Substitutions in a minibinder against a SiaC family protein

A threonine at the start of a helix marks the site, with a tyrosine-bearing loop beside it and an acid-rich helix nearby. The target is a SiaC family regulatory phosphoprotein domain-containing protein from unclassified Candidatus Cloacimonadota, and the sequence used may be just one domain of it.

Target sequence: MEPYILTATKYTPYIELDLNMGTLKIIGDSYPENALELYQPLFTKIDVYFAEKIQILDIYLQIDYLNTSSSKMLIDFFTKLSEYFDKGNQISAIWKYPEDDEDYREQCMMFLEEAHFPYQLVGSAY

Starting binder: QVETELEKALERIARKYEKLLKIAALNQKSGKFGGKKEFKKELEAVVKFAIEDLEEALEAAEKKQ

Modelled complex:
């Protein structure tokens, strides 16, 4: 089973889904022309992953900007992850953000505040 | 009861789109992506998504008849 990998562009993040390890990484800015085209294949693979048995997914996010369509996709994704978590799956997330950006920290919290799964929001000097 | 479930769905939609409007405002404030033309596109996307979510909520409520 090979990882699902999308390389970063100026407008889209690096995405790595490794279902053997149970890890998801999304790194970079997200303002695609069509967020559904970008994210739907990823979300479909994750839906299949959780469909058969209790699974582990550890999520790493390092995203410094999301346009509104990406934000909508991510909010819906976290809602779905919370549903999977409620069914007994082991899901966790770490979101690393630029430590000097308090407005963006507030934005990150808007995504995470209703999550049922454990998460950490980490300021860093990157 | 159906009324309570639809009310819950509408409340979730309201919270989601309040967040999306705040995110759009923070993005505009940051200046990281585009000017007025891009901000208008972001607001139009919010409206489009809200309509889609409302239609789904109404459709789901109708299926419980």

The binder has 65 residues and meets the target with two helices and the loop between them. Each candidate is made from the incumbent, the best design so far, and compared with it. All structures and outcomes here are model predictions, untested by experiment.

1. Is K19Y+E42W predicted to be beneficial, detrimental or neutral? Strongly detrimental. K19, in the binder's first helix, forms salt bridges with target E113 and E114 and hydrogen-bonds to the backbone of M110. Tyrosine still reaches both glutamates but offers no charge. In the second helix, W42 retains hydrogen bonding to target T68. The lost charge pairing is a plausible cause, though tryptophan's bulk may contribute.

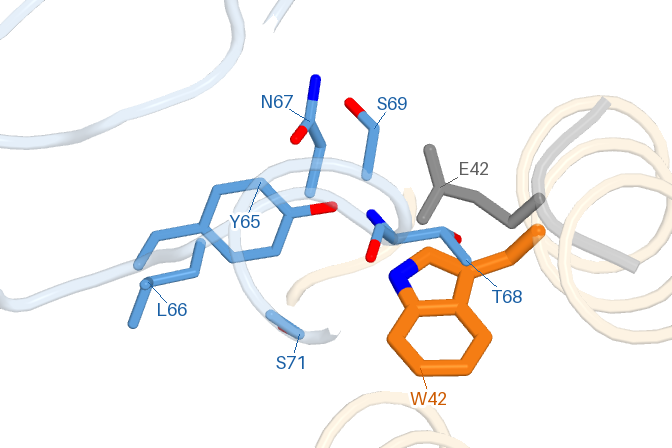
E42W beside target N67, T68 and S69, with the old side chain gray, the new one orange and target residues blue. Only one of the repeated predictions is pictured each time, with dashes for its possible hydrogen bonds; the description keeps to bonds found in a majority of the models.

2. What is I23V+F33E expected to do to affinity? It leaves it about the same, so the incumbent stays. Valine, a carbon shorter than isoleucine, covers the same target residues, S71, Q107 and F111. In the binder's loop, E33 keeps contact with target Y31 but loses Y65. Position 23 seems to tolerate a smaller hydrophobic side chain.

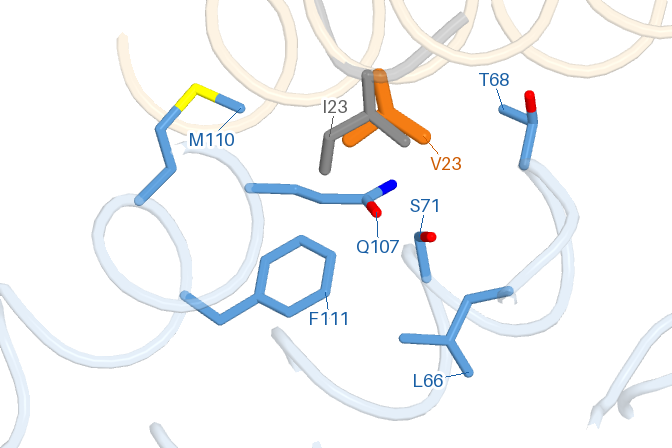
I23V with target S71, Q107 and F111.

3. Does L26D+N27T have better predicted affinity than the incumbent? No, poorer. L26 lies against target D103 and Q107, whereas aspartate makes little contact and brings negative charge to an acidic surface. N27 rests on target Y65 and hydrogen-bonds to Q107 and the L66 backbone, none of which the shorter threonine maintains. Either loss could account for the decline.

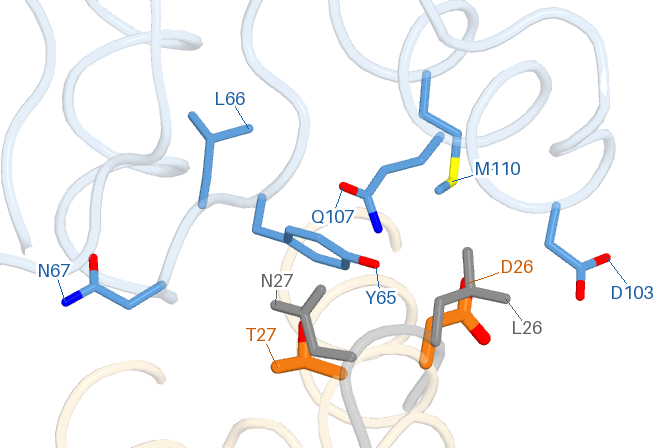
L26D and N27T near target Y65, L66, D103 and Q107.

4. True or false: S30R+F49L strengthens modelled binding. True, and this candidate becomes the incumbent. S30, in the first helix, has no lasting target contact. Arginine reaches across to form a salt bridge with target D101, hydrogen-bond to the D64 backbone and lie against D103 and Y104. In the second helix, L49 keeps target K72 and trades S69 for T68. A long cation in an acidic patch is the likelier source of the gain, though the substitutions are not separated.

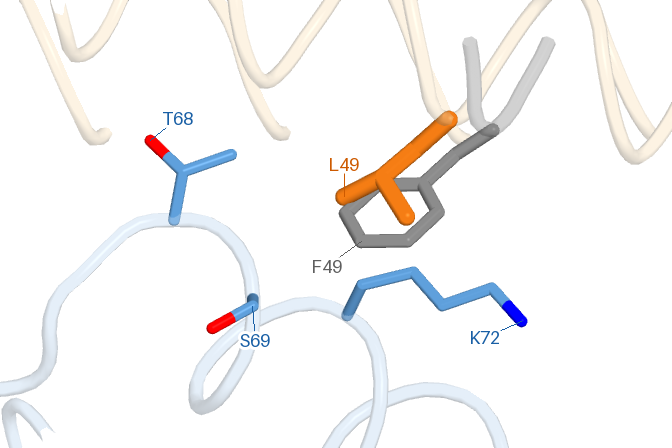
F49L with target T68, S69 and K72.

5. Which describes the predicted effect of L26M+D53E: beneficial, detrimental or neutral? Neutral, and neither is kept. Methionine preserves the incumbent leucine's packing on target E106, Q107 and M110, giving up D103. At position 53 in the second helix, the longer glutamate loses the salt bridge to target K72 and approaches the like-charged D76. Both effects may be small, or they may offset each other.

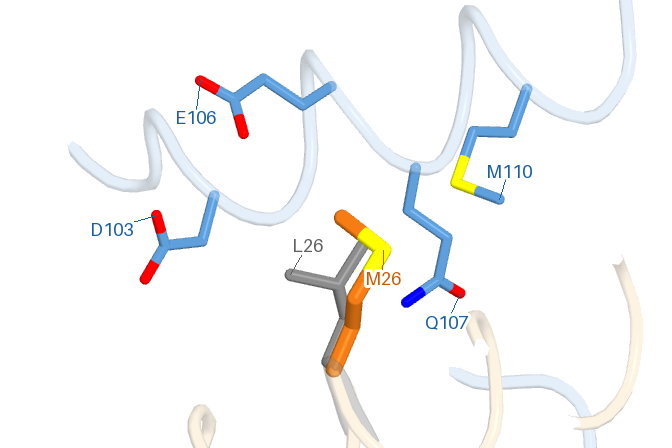
L26M with target D103, E106, Q107 and M110.

6. How does R15L+R30D change computed affinity? It reduces it sharply. In the incumbent, R15 only grazes target E114, so leucine removes little direct contact. Aspartate at 30, however, gives up the arginine's salt bridge and backbone hydrogen bond and sits close to target D101 and D103. Turning attraction into repulsion probably explains most of the drop.

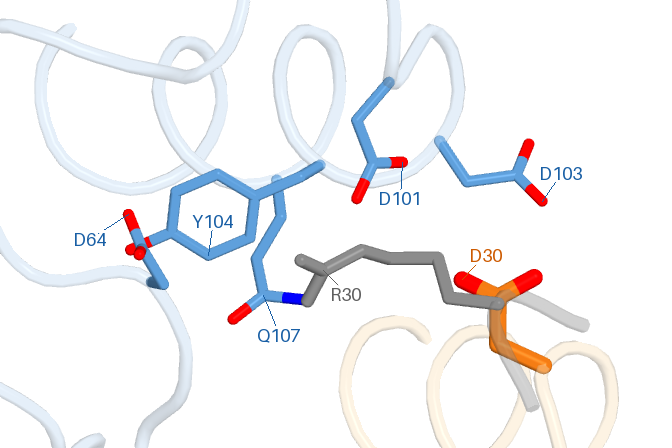
R30D near target D64, D101, D103 and Y104.

7. Is N27D+F33I predicted to bind better than the incumbent? No, about equally, and it is set aside. Aspartate has nearly the shape of asparagine and keeps both the packing on target Y65 and the hydrogen bond to Q107. I33 only brushes Y65, where phenylalanine rests against it. This suggests that shape and hydrogen bonding matter at 27, while the ring at 33 is dispensable.

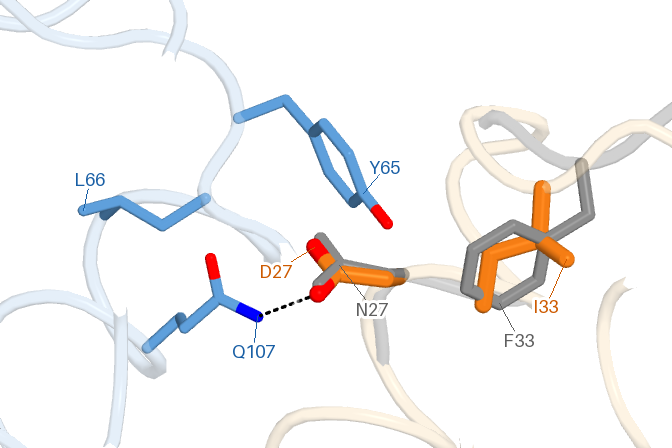
N27D and F33I with target Y65, L66 and Q107.

8. True or false: I23S+L26F+D53Y improves predicted binding. False; it becomes much weaker. Serine hydrogen-bonds to target S71 and Q107 but abandons isoleucine's packing on M110 and F111. F26 also loses M110, while Y53 exchanges the salt bridge to target K72 for packing and a hydrogen bond to D76. New polar contacts apparently cannot replace the hydrophobic cover and charge pairing, though no single substitution can be blamed.

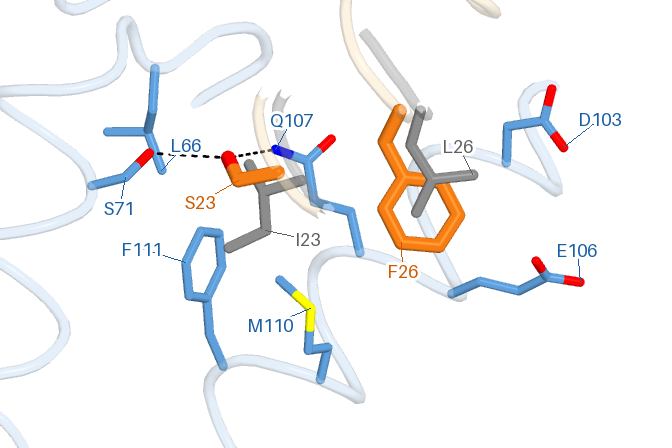
I23S and L26F with target S71, Q107, M110 and F111.

9. Would the model class I23W+N27E+A45Y as beneficial, detrimental or neutral? Severely detrimental. The binder cannot be placed reliably, so there are no new contacts to interpret. In the incumbent, I23 sits on target Q107, M110 and F111, N27 on Y65, and A45, in the second helix, on T68. All three replacements are larger, making crowding a reasonable guess.

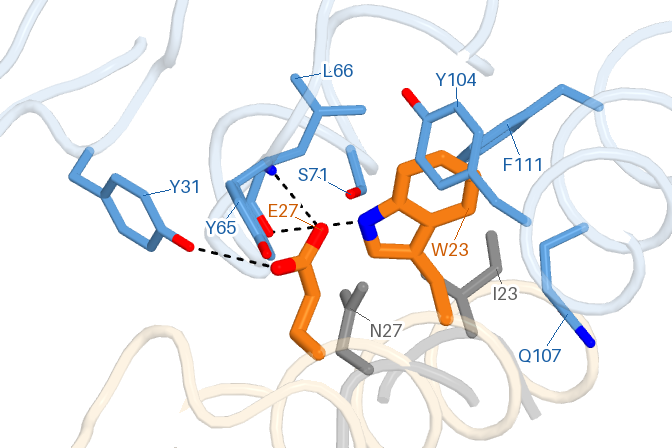
I23W and N27E near target Y65, Q107 and F111.

10. What does L20N+F33Y do to predicted affinity? It lowers it greatly. L20, in the first helix, nestles against target S71, K72 and I75, and asparagine hardly reaches them. Y33 rests on target Y65 just as phenylalanine does. The likely problem is a polar amide where leucine can bury itself against isoleucine and the carbon chain of a lysine.

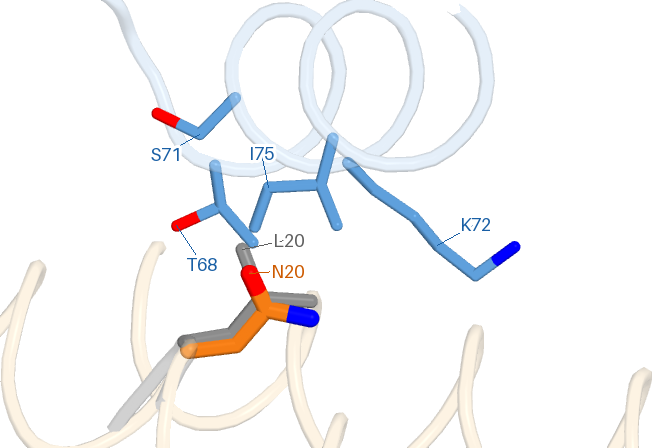
L20N with target S71, K72 and I75.

11. Does L20Y+I23V offer better computed affinity than the incumbent? No, far poorer, with no dependable bound arrangement. Valine at 23 is tolerated in candidate 2, albeit in a slightly different design, so suspicion falls on Y20. Its rigid ring may not fit the space that leucine occupies against target S71, K72 and I75.

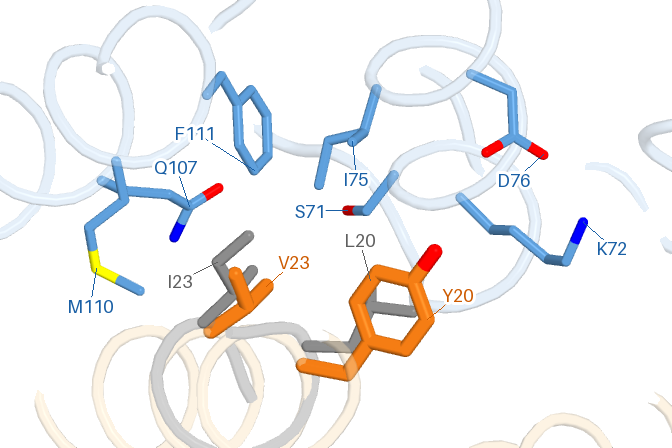
L20Y and I23V near target S71, K72, I75 and F111.

12. True or false: L20V+L26D+A45K is expected to tighten binding. False; binding weakens. Valine keeps target K72 but falls short of S71 and I75. D26 again makes little contact, and neighboring binder K29 loses its salt bridge to target D103. K45 leaves target T68 and only skims P32, E33 and N67. Packing thins at all three positions, so the cost may be shared.

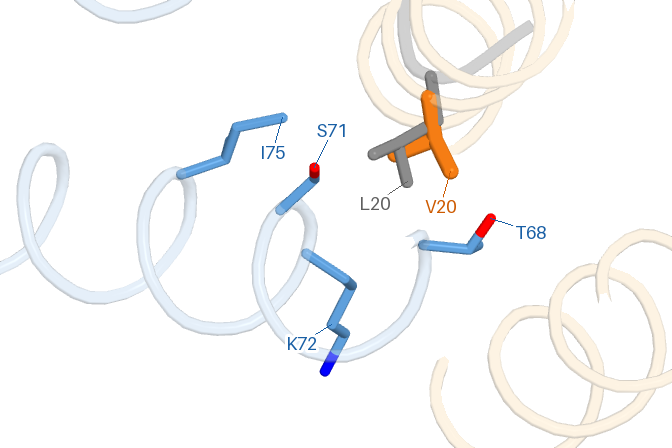
L20V with target S71, K72 and I75.

13. Is the modelled effect of Q1S+T4K+A45M beneficial, detrimental or neutral? Beneficial, and all three pass into the new incumbent. Positions 1 and 4, at the binder's N-terminus, make no stable target contact before or after. M45 rests on target T68 as alanine does, perhaps covering it more fully with its long, flexible chain. It is the only one at the interface, but the contacts do not establish the source of the gain.

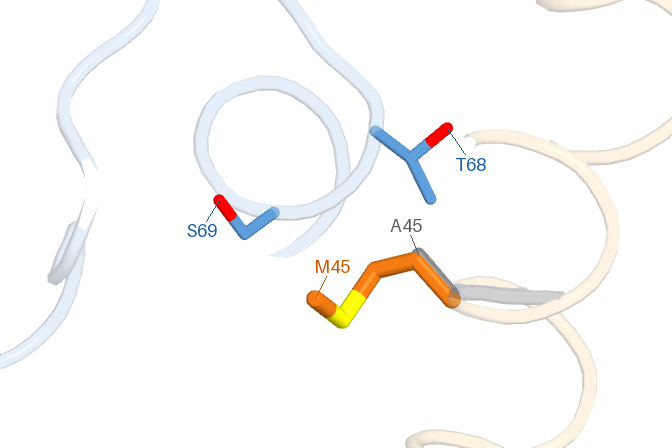
A45M with target T68 and S69.

14. What happens to predicted affinity with L26M+F33I? It rises, and this candidate becomes the incumbent. M26 lies on target E106, Q107 and M110, giving up leucine's contact with D103, and I33 has less contact with Y65 than phenylalanine. Binder M45 now also reaches target S69, while I23 loses M110. Each substitution appears earlier in a neutral pair, and the contacts do not readily explain this improvement.

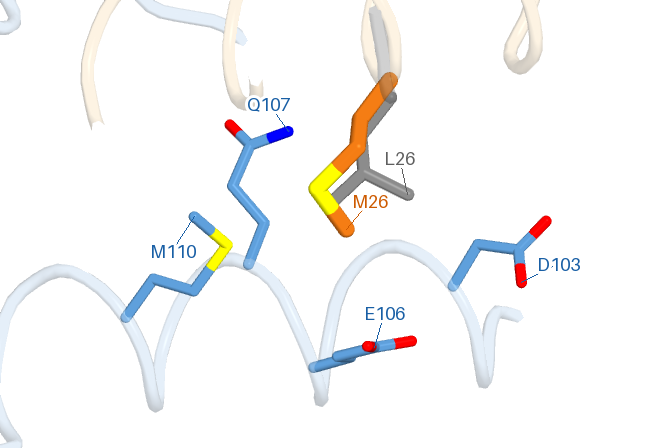
L26M against target D103, E106, Q107 and M110.

15. Is L20R+V46T expected to outdo the incumbent in affinity? No, it is much poorer, and the model finds no convincing placement. Arginine would put a long, positive side chain beside target K72, where leucine fits. Threonine would add a hydroxyl where V46, in the second helix, rests on target T68. The result fits a preference for leucine at 20, though V46T may add to the damage.

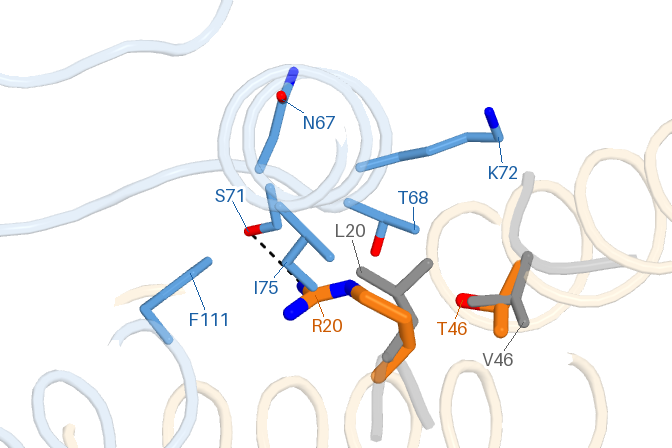
L20R and V46T near target T68, S71, K72 and I75.

16. True or false: R30Y+I33F strengthens computed binding. False; it weakens markedly. Tyrosine lies against target D103 but loses the arginine's salt bridge to D101, hydrogen bond to the D64 backbone and packing on Y104. Binder K29 also loses its salt bridge to D103. The restored F33, like isoleucine, only grazes target Y65, so the loss of charge at 30 is the more evident explanation.

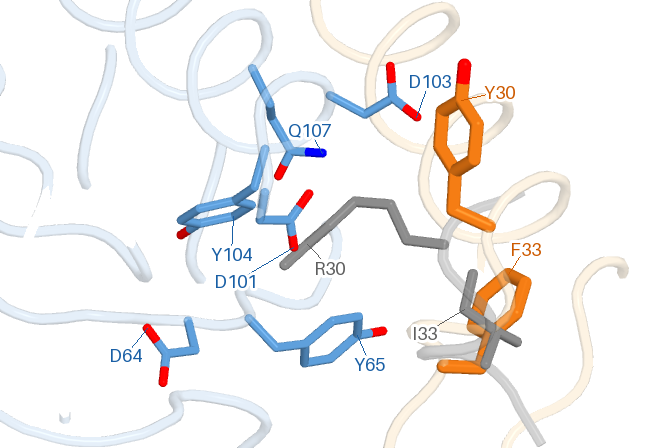
R30Y and I33F with target D64, Y65, D101, D103 and Y104.

17. Is R30Y+E42A beneficial, detrimental or neutral in the prediction? Detrimental. Y30 now hydrogen-bonds to target D103, but the arginine's contacts are again missing. E42 packs on target N67 and hydrogen-bonds to both the side chain and backbone of T68, which alanine scarcely contacts. The decline is milder than in candidate 16, a difference the contacts do not clearly explain.

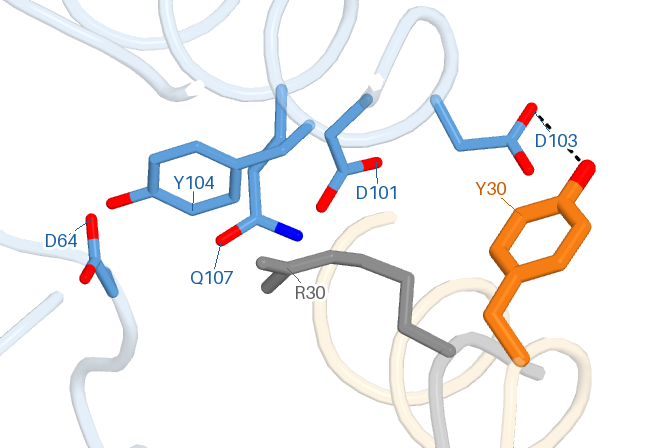
R30Y near target D64, D101, D103 and Y104.

18. How does K16Q+E42A affect expected affinity? It reduces it substantially. K16, in the first helix, forms a salt bridge with target D76 while lying near the like-charged K72. Glutamine removes that repulsion and keeps the packing on I75, but offers D76 only a hydrogen bond. A42 holds target T68 through its own backbone alone. Both substitutions remove a charged group from the interface, and their shares cannot be separated.

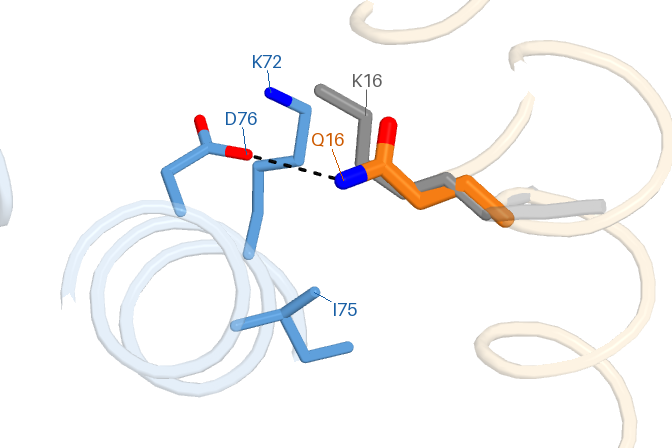
K16Q with target K72, I75 and D76.

The best design overall is candidate 14, which carries Q1S+T4K+L26M+S30R+F33I+A45M+F49L and is predicted, with a confidently modelled interface, to bind far better than the start.

Final binder: SVEKELEKALERIARKYEKLLKIAAMNQKRGKIGGKKEFKKELEMVVKLAIEDLEEALEAAEKKQ

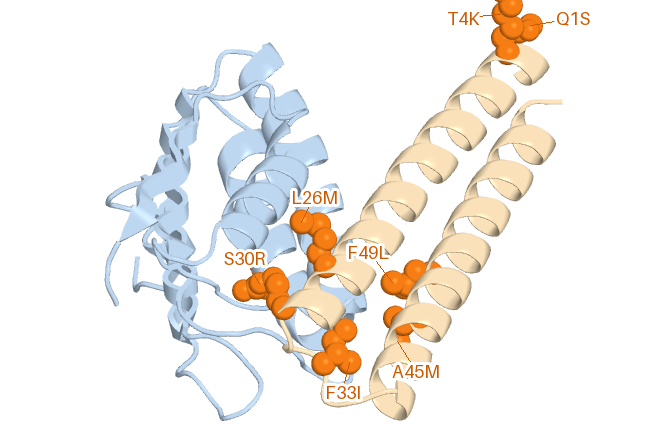
The whole final complex, with the target pale blue, the binder pale orange and side chains that differ from the start as orange spheres.

The predictions favor a hydrophobic core along the binder's first helix. Position 20 suits leucine against target S71, K72 and I75; candidates with smaller, polar, aromatic or charged replacements all fare worse. Position 23 suits isoleucine or valine against target Q107 and F111, and 26 suits methionine or leucine over M110. Asparagine or aspartate at 27 supplies a hydrogen bond to target Q107.

Around that core, the predictions favor positive charge facing the target's acids: R30 with D101, K29 with D103, K19 with E113 and K16 with D76. On the binder's second helix, they favor E42 hydrogen-bonding to target T68, nonpolar M45, V46 and L49 around T68 and S69, and D53 opposite K72, although that salt bridge can be lost at little apparent cost. Loop position 33 is comparatively permissive. Since substitutions are always combined, these preferences are inferences. They argue for avoiding aspartate at 26 or 30, serine at 23, large rings at 20 or 23, and neutral replacements for the charges at 16, 19, 30 and 42.